User: A proline sits amid tyrosine, histidine and arginine side chains at this site on a PIN family toxin from Prosthecomicrobium hirschii. The binder is a helical miniprotein of 94 residues.

Target: MIDPFLIDECLYPGLVGVANARGHHATHVVHRGLQGRRDEHLMPFILQGNFIFVTSNTRDFLRLYAREAIHPGLILFLPGNLDRDLQAEFFAIALDTVEAMDDLINKVVEVRSDRSVTIRTLSKG

Starting binder: SYKEYLSEEDKEEMEKLFDAIDNGDVEKAKKILKKYLEAYILYLKAFYEKWGMSKEEIEEHLEITFKYLKEEGVIDEKTLEKLKKKVKEILKKN

Co-folded model of the target and the binder:
């Protein structure tokens, strides 16, 4: 069973439906009343809920996740200005990757503009 | 119509509401939400409209938030039903 996804404020809320259609649990930052919150403020919520976080805010979240000894995993859409249809495509690519993994603990899944995927380990230790 | 317009007061109160929710100040969140139900719905609706979401999608996503608010104690079942009815009214008048 894959951990639930949390979709960042900068991304299309309909990505929740993309995850749900494939049998995954997902929610959006706006669903939880967390819109406008500083990124640092989201980390306790993410960790306590065991969320796989999905964002295009690469630099800020790579910095935050590098401070964690253990985390549930991070999905990054590396291009910044994806419209909602491209976001759905990128998320589907990420989900194809995640569904083939044992887990995402301390992993970062990066989807690039050419639709290639990099999986790398990132944690404090 | 109300969908075209949020007052500066409404916007300020929404920021206070979201701060209260984030800080776990349930009593403050309850007070603001009871007074500004329509402003709250319009604020969130505008967010979803920027993504080009349909009326059905907007209603679905708003109801997700309402259920979490109830779970967190910010609203009771009676307020949840008021919010659901108000959403239908607002979306129907579009």

How are its mutants judged?

Advisor: Each is compared with the template, meaning the best design so far. Every structure is computed, and every binding outcome is inferred from those models without any measurement.

User: Binder Asp22 forms a salt bridge with target Arg37, and binder Tyr68 rests against target Arg32. Could D22E with Y68R boost predicted affinity?

Advisor: No, the pair likely reduces it. Glu22 keeps the bridge and reaches target Leu34, but Arg68 puts a positive charge beside Arg32, and hydrogen bonds to target His31 disappear. Repulsion is plausible, though neither substitution is isolated.

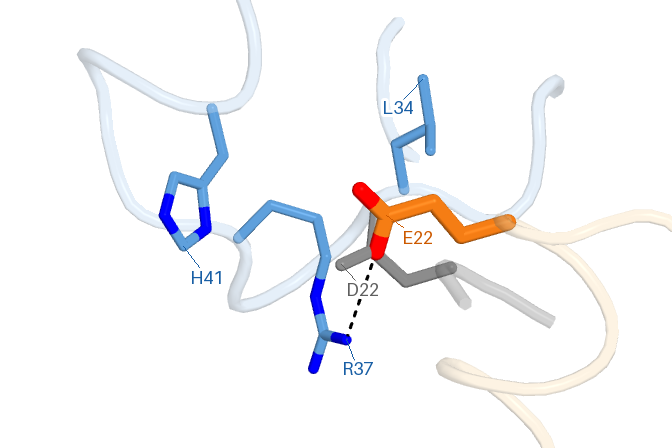
D22E, with the old side chain gray, the new one orange, and target Leu34, Arg37 and His41 blue. Here and below, any dashes link polar atoms that lie close in one sampled model; the text goes by what most predictions agree on, which may be fewer bonds.

User: Binder Phe47 touches target Pro13, His28 and Val30. Hypothetically, would F47E make binding worse or better?

Advisor: Far worse, by prediction. No reliable complex emerges, perhaps because a carboxylate is costly to bury where the ring lies.

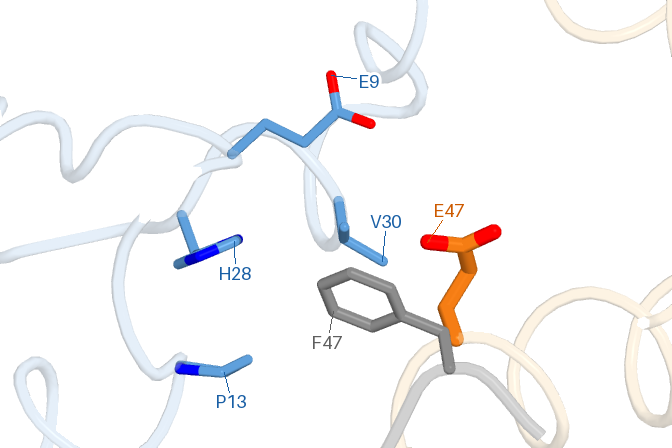
F47E beside target Pro13, His28 and Val30.

User: Tell me whether D22A, which removes that binder aspartate's salt bridge to target Arg37, affects binding.

Advisor: It seems to: predicted binding improves, and this mutant becomes the template. Ala22 still touches Arg37, so the bridge appears dispensable. Alanine's preference for helices may help, but the contacts alone don't explain the gain.

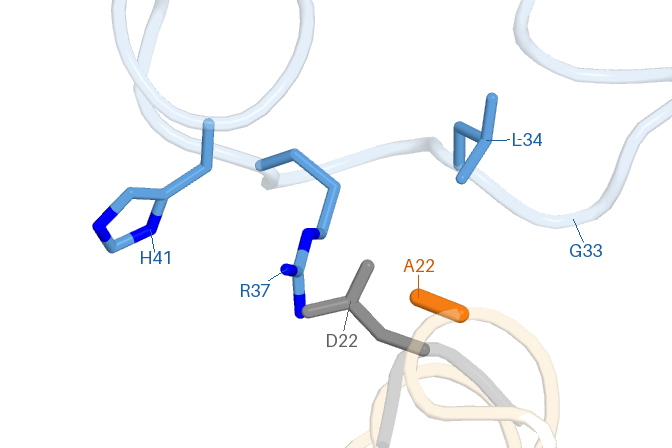
D22A near target Leu34 and Arg37.

User: Binder Trp51 lies against target Cys10 through Pro13 and Gln87, with a backbone hydrogen bond to Arg84. Binder Thr65 hydrogen-bonds to the backbone of target His31. Could W51V with T65H strengthen binding?

Advisor: No, it is expected to weaken greatly. The binder has no dependable placement. Losing the broad indole surface may matter, but this pair cannot apportion the blame.

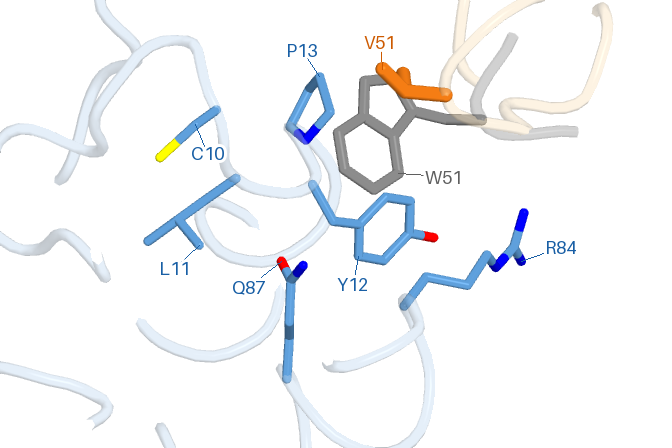
W51V overlaid on the template's pose, with target Cys10 through Pro13.

User: Binder Tyr48 contacts target Pro13. Would Y48F be worse or better in the model?

Advisor: Neither, so the template stays. Phe48 keeps Pro13 and adds target Val30, while binder Thr65 loses its hydrogen bond. The hydroxyl at position 48 seems to contribute little.

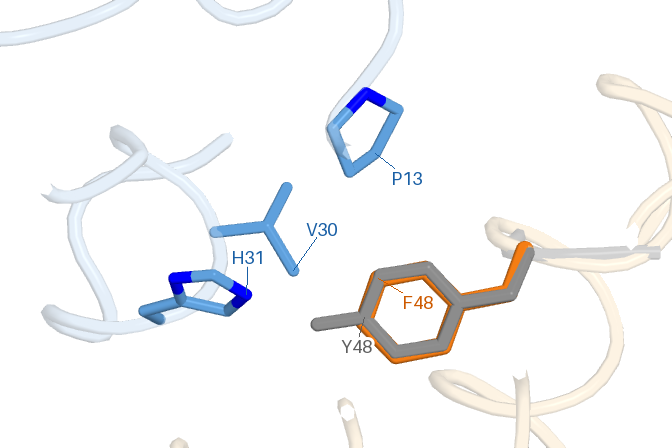
Y48F with target Pro13, Val30 and His31.

User: Back at binder Phe47, against target Pro13, His28 and Val30, tell me whether F47R matters.

Advisor: It seems to: computed binding weakens sharply, with no credible docking. Both charges now fare badly here, suggesting that the spot prefers an uncharged ring.

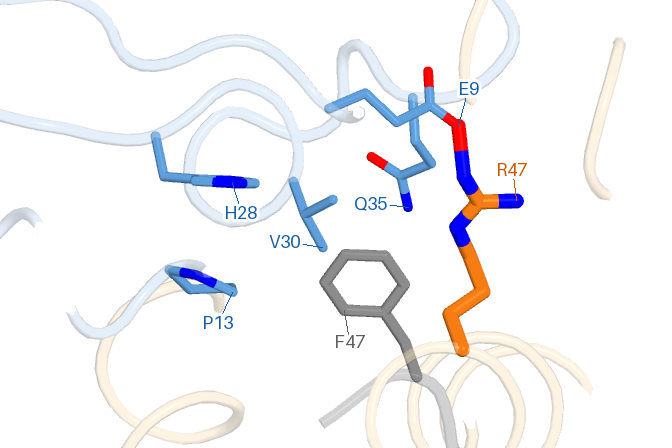
F47R among target Glu9, Pro13, His28 and Val30.

User: Could W51V alone, replacing the binder's indole along target Cys10 through Pro13, raise affinity?

Advisor: No, predicted affinity falls steeply, and the complex is again unresolved. This substitution is damaging even without T65H, probably because a short, branched valine cannot cover that stretch.

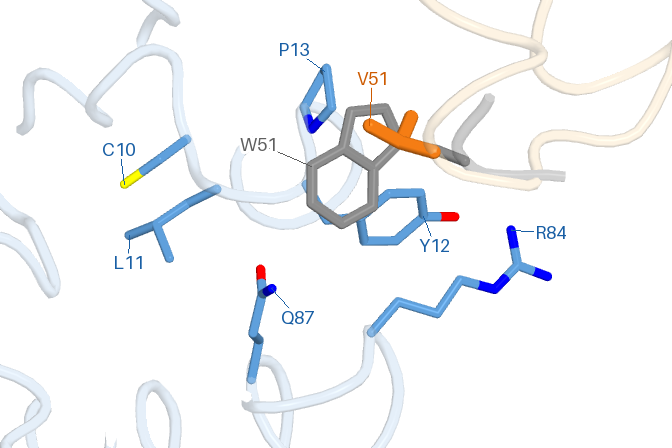
W51V facing target Cys10 through Pro13, Arg84 and Gln87.

User: In the template, binder Asn23 hydrogen-bonds to target Arg37, and binder Met53, in a loop, touches target Tyr12 and Pro13. Would N23S with M53W hurt or help?

Advisor: It is predicted to hurt considerably. Ser23 has no stable partner, and although Trp53 keeps the methionine's contacts, binder Phe47 leaves target Pro13 and His28. The bulkier residue may shift the binder, though the lost hydrogen bond could also count.

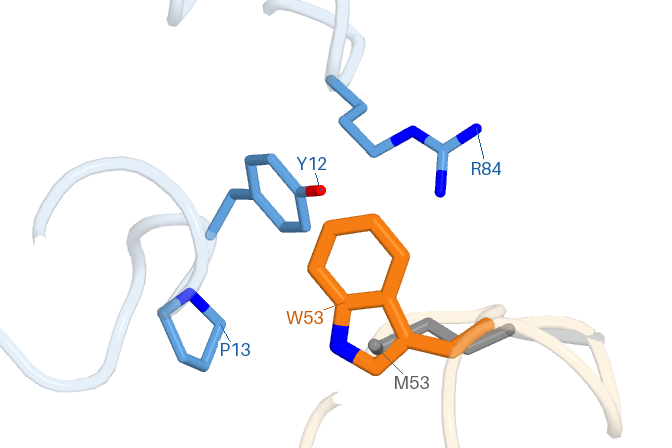
M53W by target Tyr12 and Pro13, with the old binder overlaid on the new pose.

User: Binder His61 touches target Pro13 and hydrogen-bonds to target His31. Does H61L affect binding when joined by M53R, next to target Tyr12 and Pro13?

Advisor: Apparently so: modelled binding is much weaker, and no trustworthy arrangement appears. Leucine cannot make that hydrogen bond, and arginine brings charge to a nonpolar contact. Either could be responsible.

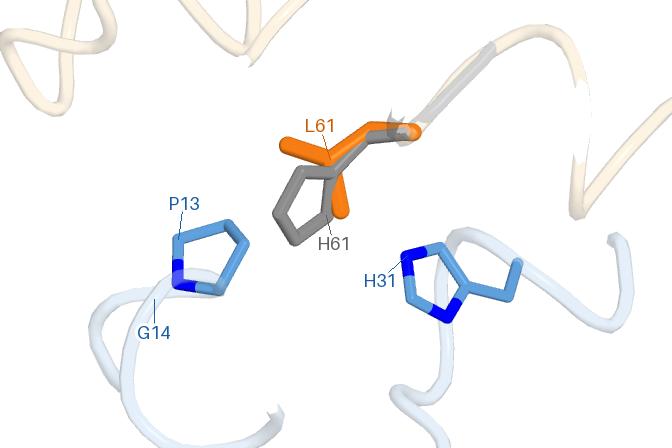
H61L overlaid on the template's pose, near target Pro13 and His31.

User: Could N23E with W51Y boost affinity? They replace the binder's asparagine bonded to target Arg37 and its tryptophan along target Cys10 through Pro13.

Advisor: Yes, predicted affinity rises, and both join D22A in the template. Tyr51 still covers target Leu11, Tyr12 and Pro13, and adds a hydrogen bond to the backbone of target Glu9. Binder Phe47 trades target Pro13 and His28 for Gln35. Glu23 makes no lasting contact, so the tyrosine is the easier explanation, but their effects are not separated.

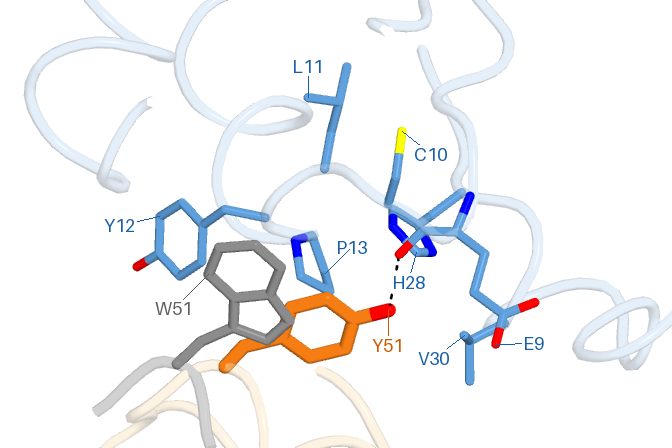
W51Y alongside target Glu9 through Pro13.

User: Hypothetically, would Y51F, at the binder tyrosine now bonded to target Glu9, be worse or better?

Advisor: Worse, according to the prediction. Phe51 covers target Cys10 through Pro13 and makes a backbone hydrogen bond to target Arg84, but the Glu9 bond is gone. Since only the hydroxyl is removed, that bond probably has real value.

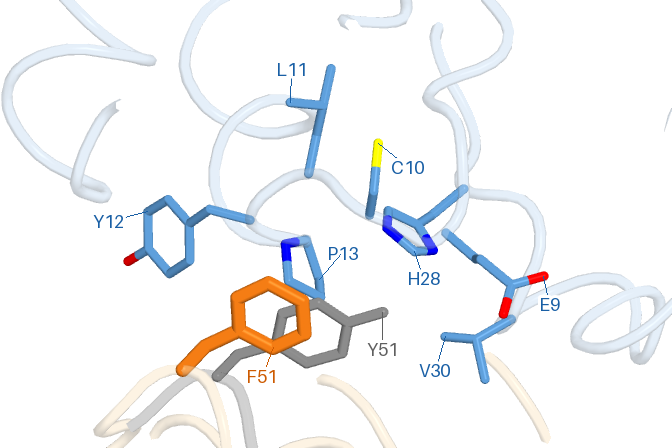
Y51F alongside target Glu9 through Pro13.

User: Binder Glu57 now hydrogen-bonds to target Tyr12 and pairs with target Arg84. Binder Tyr68 touches target Thr27, His31 and Arg32. Tell me whether E57R with Y68L changes binding.

Advisor: It seems to: predicted binding drops heavily, leaving no convincing complex. Arg57 would face a like charge, and Leu68 offers less surface than a ring. Both may contribute.

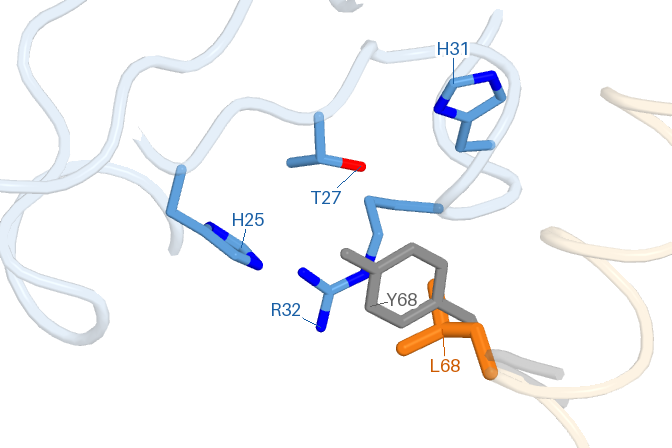
Y68L overlaid on the template's pose, with target Thr27, His31 and Arg32.

User: Binder Ile21 only grazes target Arg32. Could I21F improve binding together with Y68F, at the ring against target Thr27, His31 and Arg32?

Advisor: No, a large loss is predicted. Phe21 just brushes target Gly33, Phe68 keeps the tyrosine's neighbours, and binder Gly52 loses its backbone hydrogen bond to target Arg84. These modest changes don't explain so large a drop.

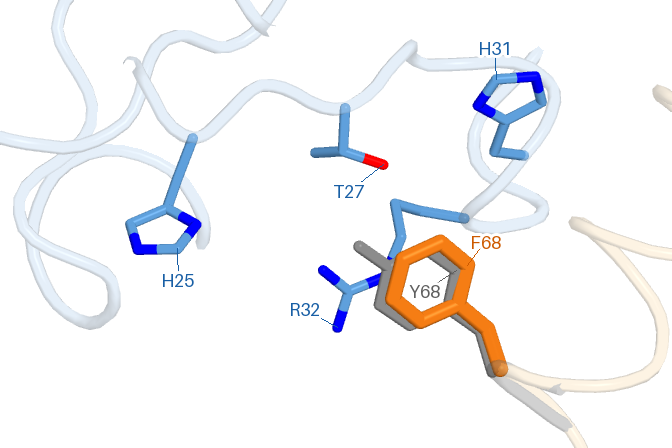
Y68F against target Thr27, His31 and Arg32.

User: Would E57Y alone, replacing the binder's link to target Tyr12 and Arg84, make things worse or better?

Advisor: Much worse in the model, which finds no secure placement. Tyrosine cannot form the salt bridge, so, as the mutant containing E57R also hints, this position probably needs its negative charge.

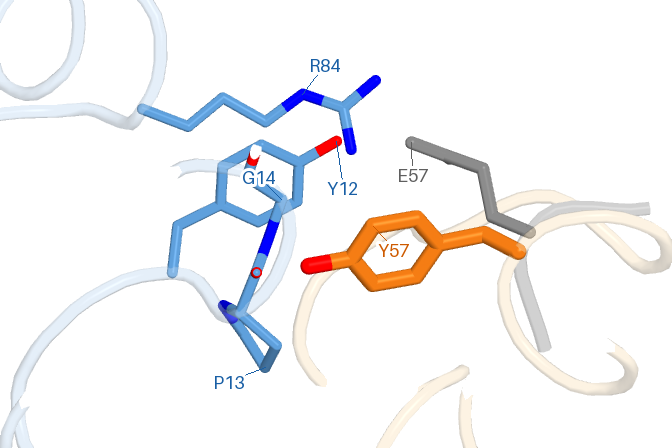
E57Y overlaid on the template's pose, near target Tyr12 and Arg84.

User: Binder Phe47 currently meets target Glu9, Val30 and Gln35. Tell me whether F47Y affects binding.

Advisor: It doesn't appear to: the prediction is about level, and the template stays. Tyr47 retains Val30 and Gln35, suggesting that the ring suffices and the hydroxyl is merely tolerated.

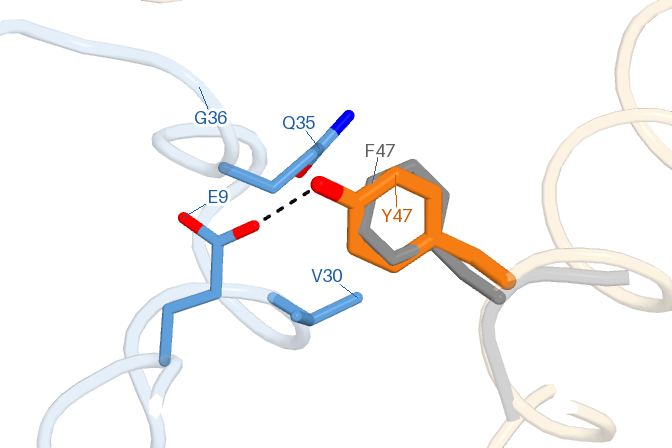
F47Y with target Glu9, Val30 and Gln35.

User: Could F47H, at that same contact with target Glu9, Val30 and Gln35, boost affinity?

Advisor: No, computed affinity stays about level, so Phe47 remains. His47 touches only Gln35, while binder Tyr68 gains a hydrogen bond to target Thr27. A flat, largely neutral ring seems enough, even a polar one.

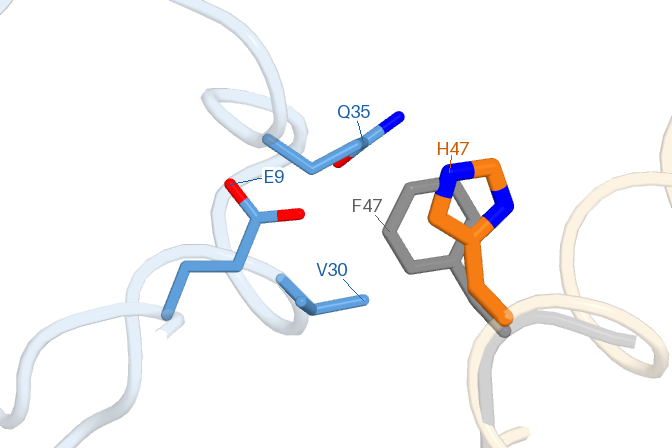
F47H with target Glu9, Val30 and Gln35.

User: Binder Met53 lies on target Tyr12 and Pro13, and binder Glu72 forms a salt bridge with target Arg32. Would M53F with E72I be worse or better?

Advisor: Predicted binding is far worse. The binder docks differently, with Phe53 against target Thr27 and Arg32 and Ile72 making no consistent contact. A poor fit for the ring or the missing bridge could each undermine the original arrangement.

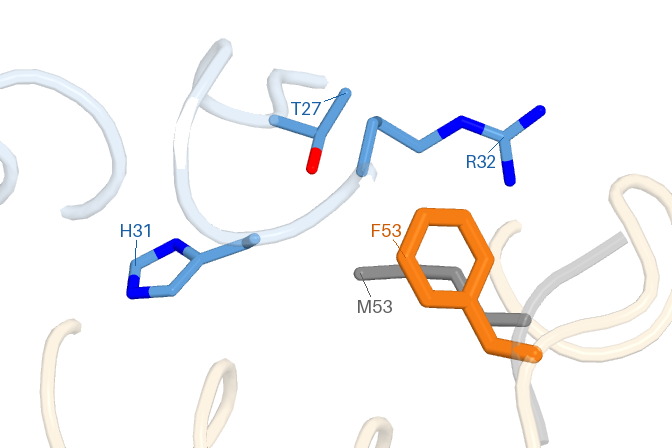
M53F by target Thr27 and Arg32, with the old binder overlaid on the new pose.

User: Binder Tyr43 skims target Gln35, while binder Tyr48 sits against target Pro13, Val30 and His31. Does Y43I with Y48N affect binding?

Advisor: It seems to: expected binding weakens greatly, and no well-defined complex forms. Given that phenylalanine is tolerated at position 48, losing that ring is a plausible cause, but Y43I may contribute too.

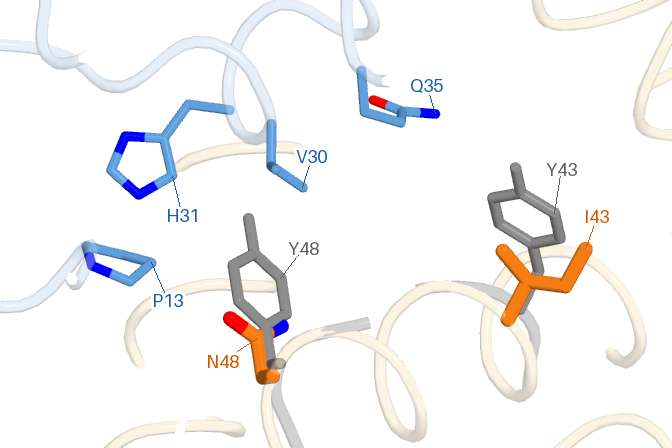
Y48N and Y43I overlaid on the template's pose, with target Pro13, Val30, His31 and Gln35.

User: Which design comes out best overall?

Advisor: The one carrying D22A, N23E and W51Y, which is predicted to bind better than the start and has a confidently modelled interface.

Final binder: SYKEYLSEEDKEEMEKLFDAIAEGDVEKAKKILKKYLEAYILYLKAFYEKYGMSKEEIEEHLEITFKYLKEEGVIDEKTLEKLKKKVKEILKKN

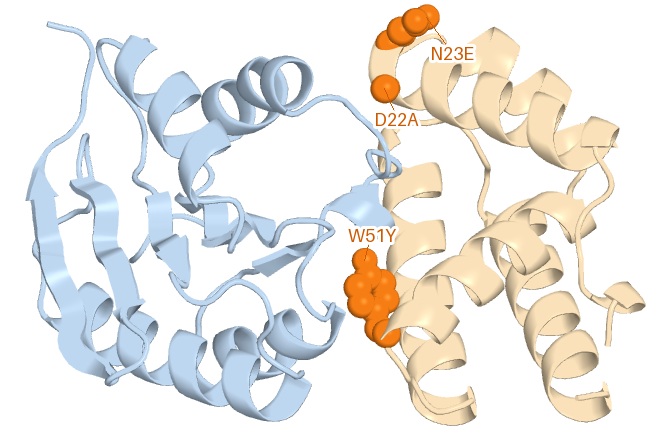
The final complex, with the target pale blue, the binder pale orange, and the D22A, N23E and W51Y side chains as orange spheres.

User: What does this target want from a binder?

Advisor: The predictions favor close coverage of target Pro13 and its neighbours, supplied by binder Tyr48, Tyr51, Met53 and His61. Position 51 does best with an aromatic ring whose hydroxyl can reach the backbone of target Glu9. Position 48 accepts tyrosine or phenylalanine, and nearby position 47 accepts either of those or histidine.

Around this core, the favored design sets acids against the target's arginines: binder Glu57 with Arg84, Glu72 with Arg32, and Asp19 with Arg37. Glu57 has the clearest support, while Asp19 is untested. A salt bridge is not automatically a gain, since binder position 22 does better as alanine.

The predictions argue against glutamate or arginine at binder position 47, valine at 51 and tyrosine at 57. They also favor keeping binder Met53, along with His61, Thr65 and Tyr68 around target His31, though that evidence comes only from paired substitutions.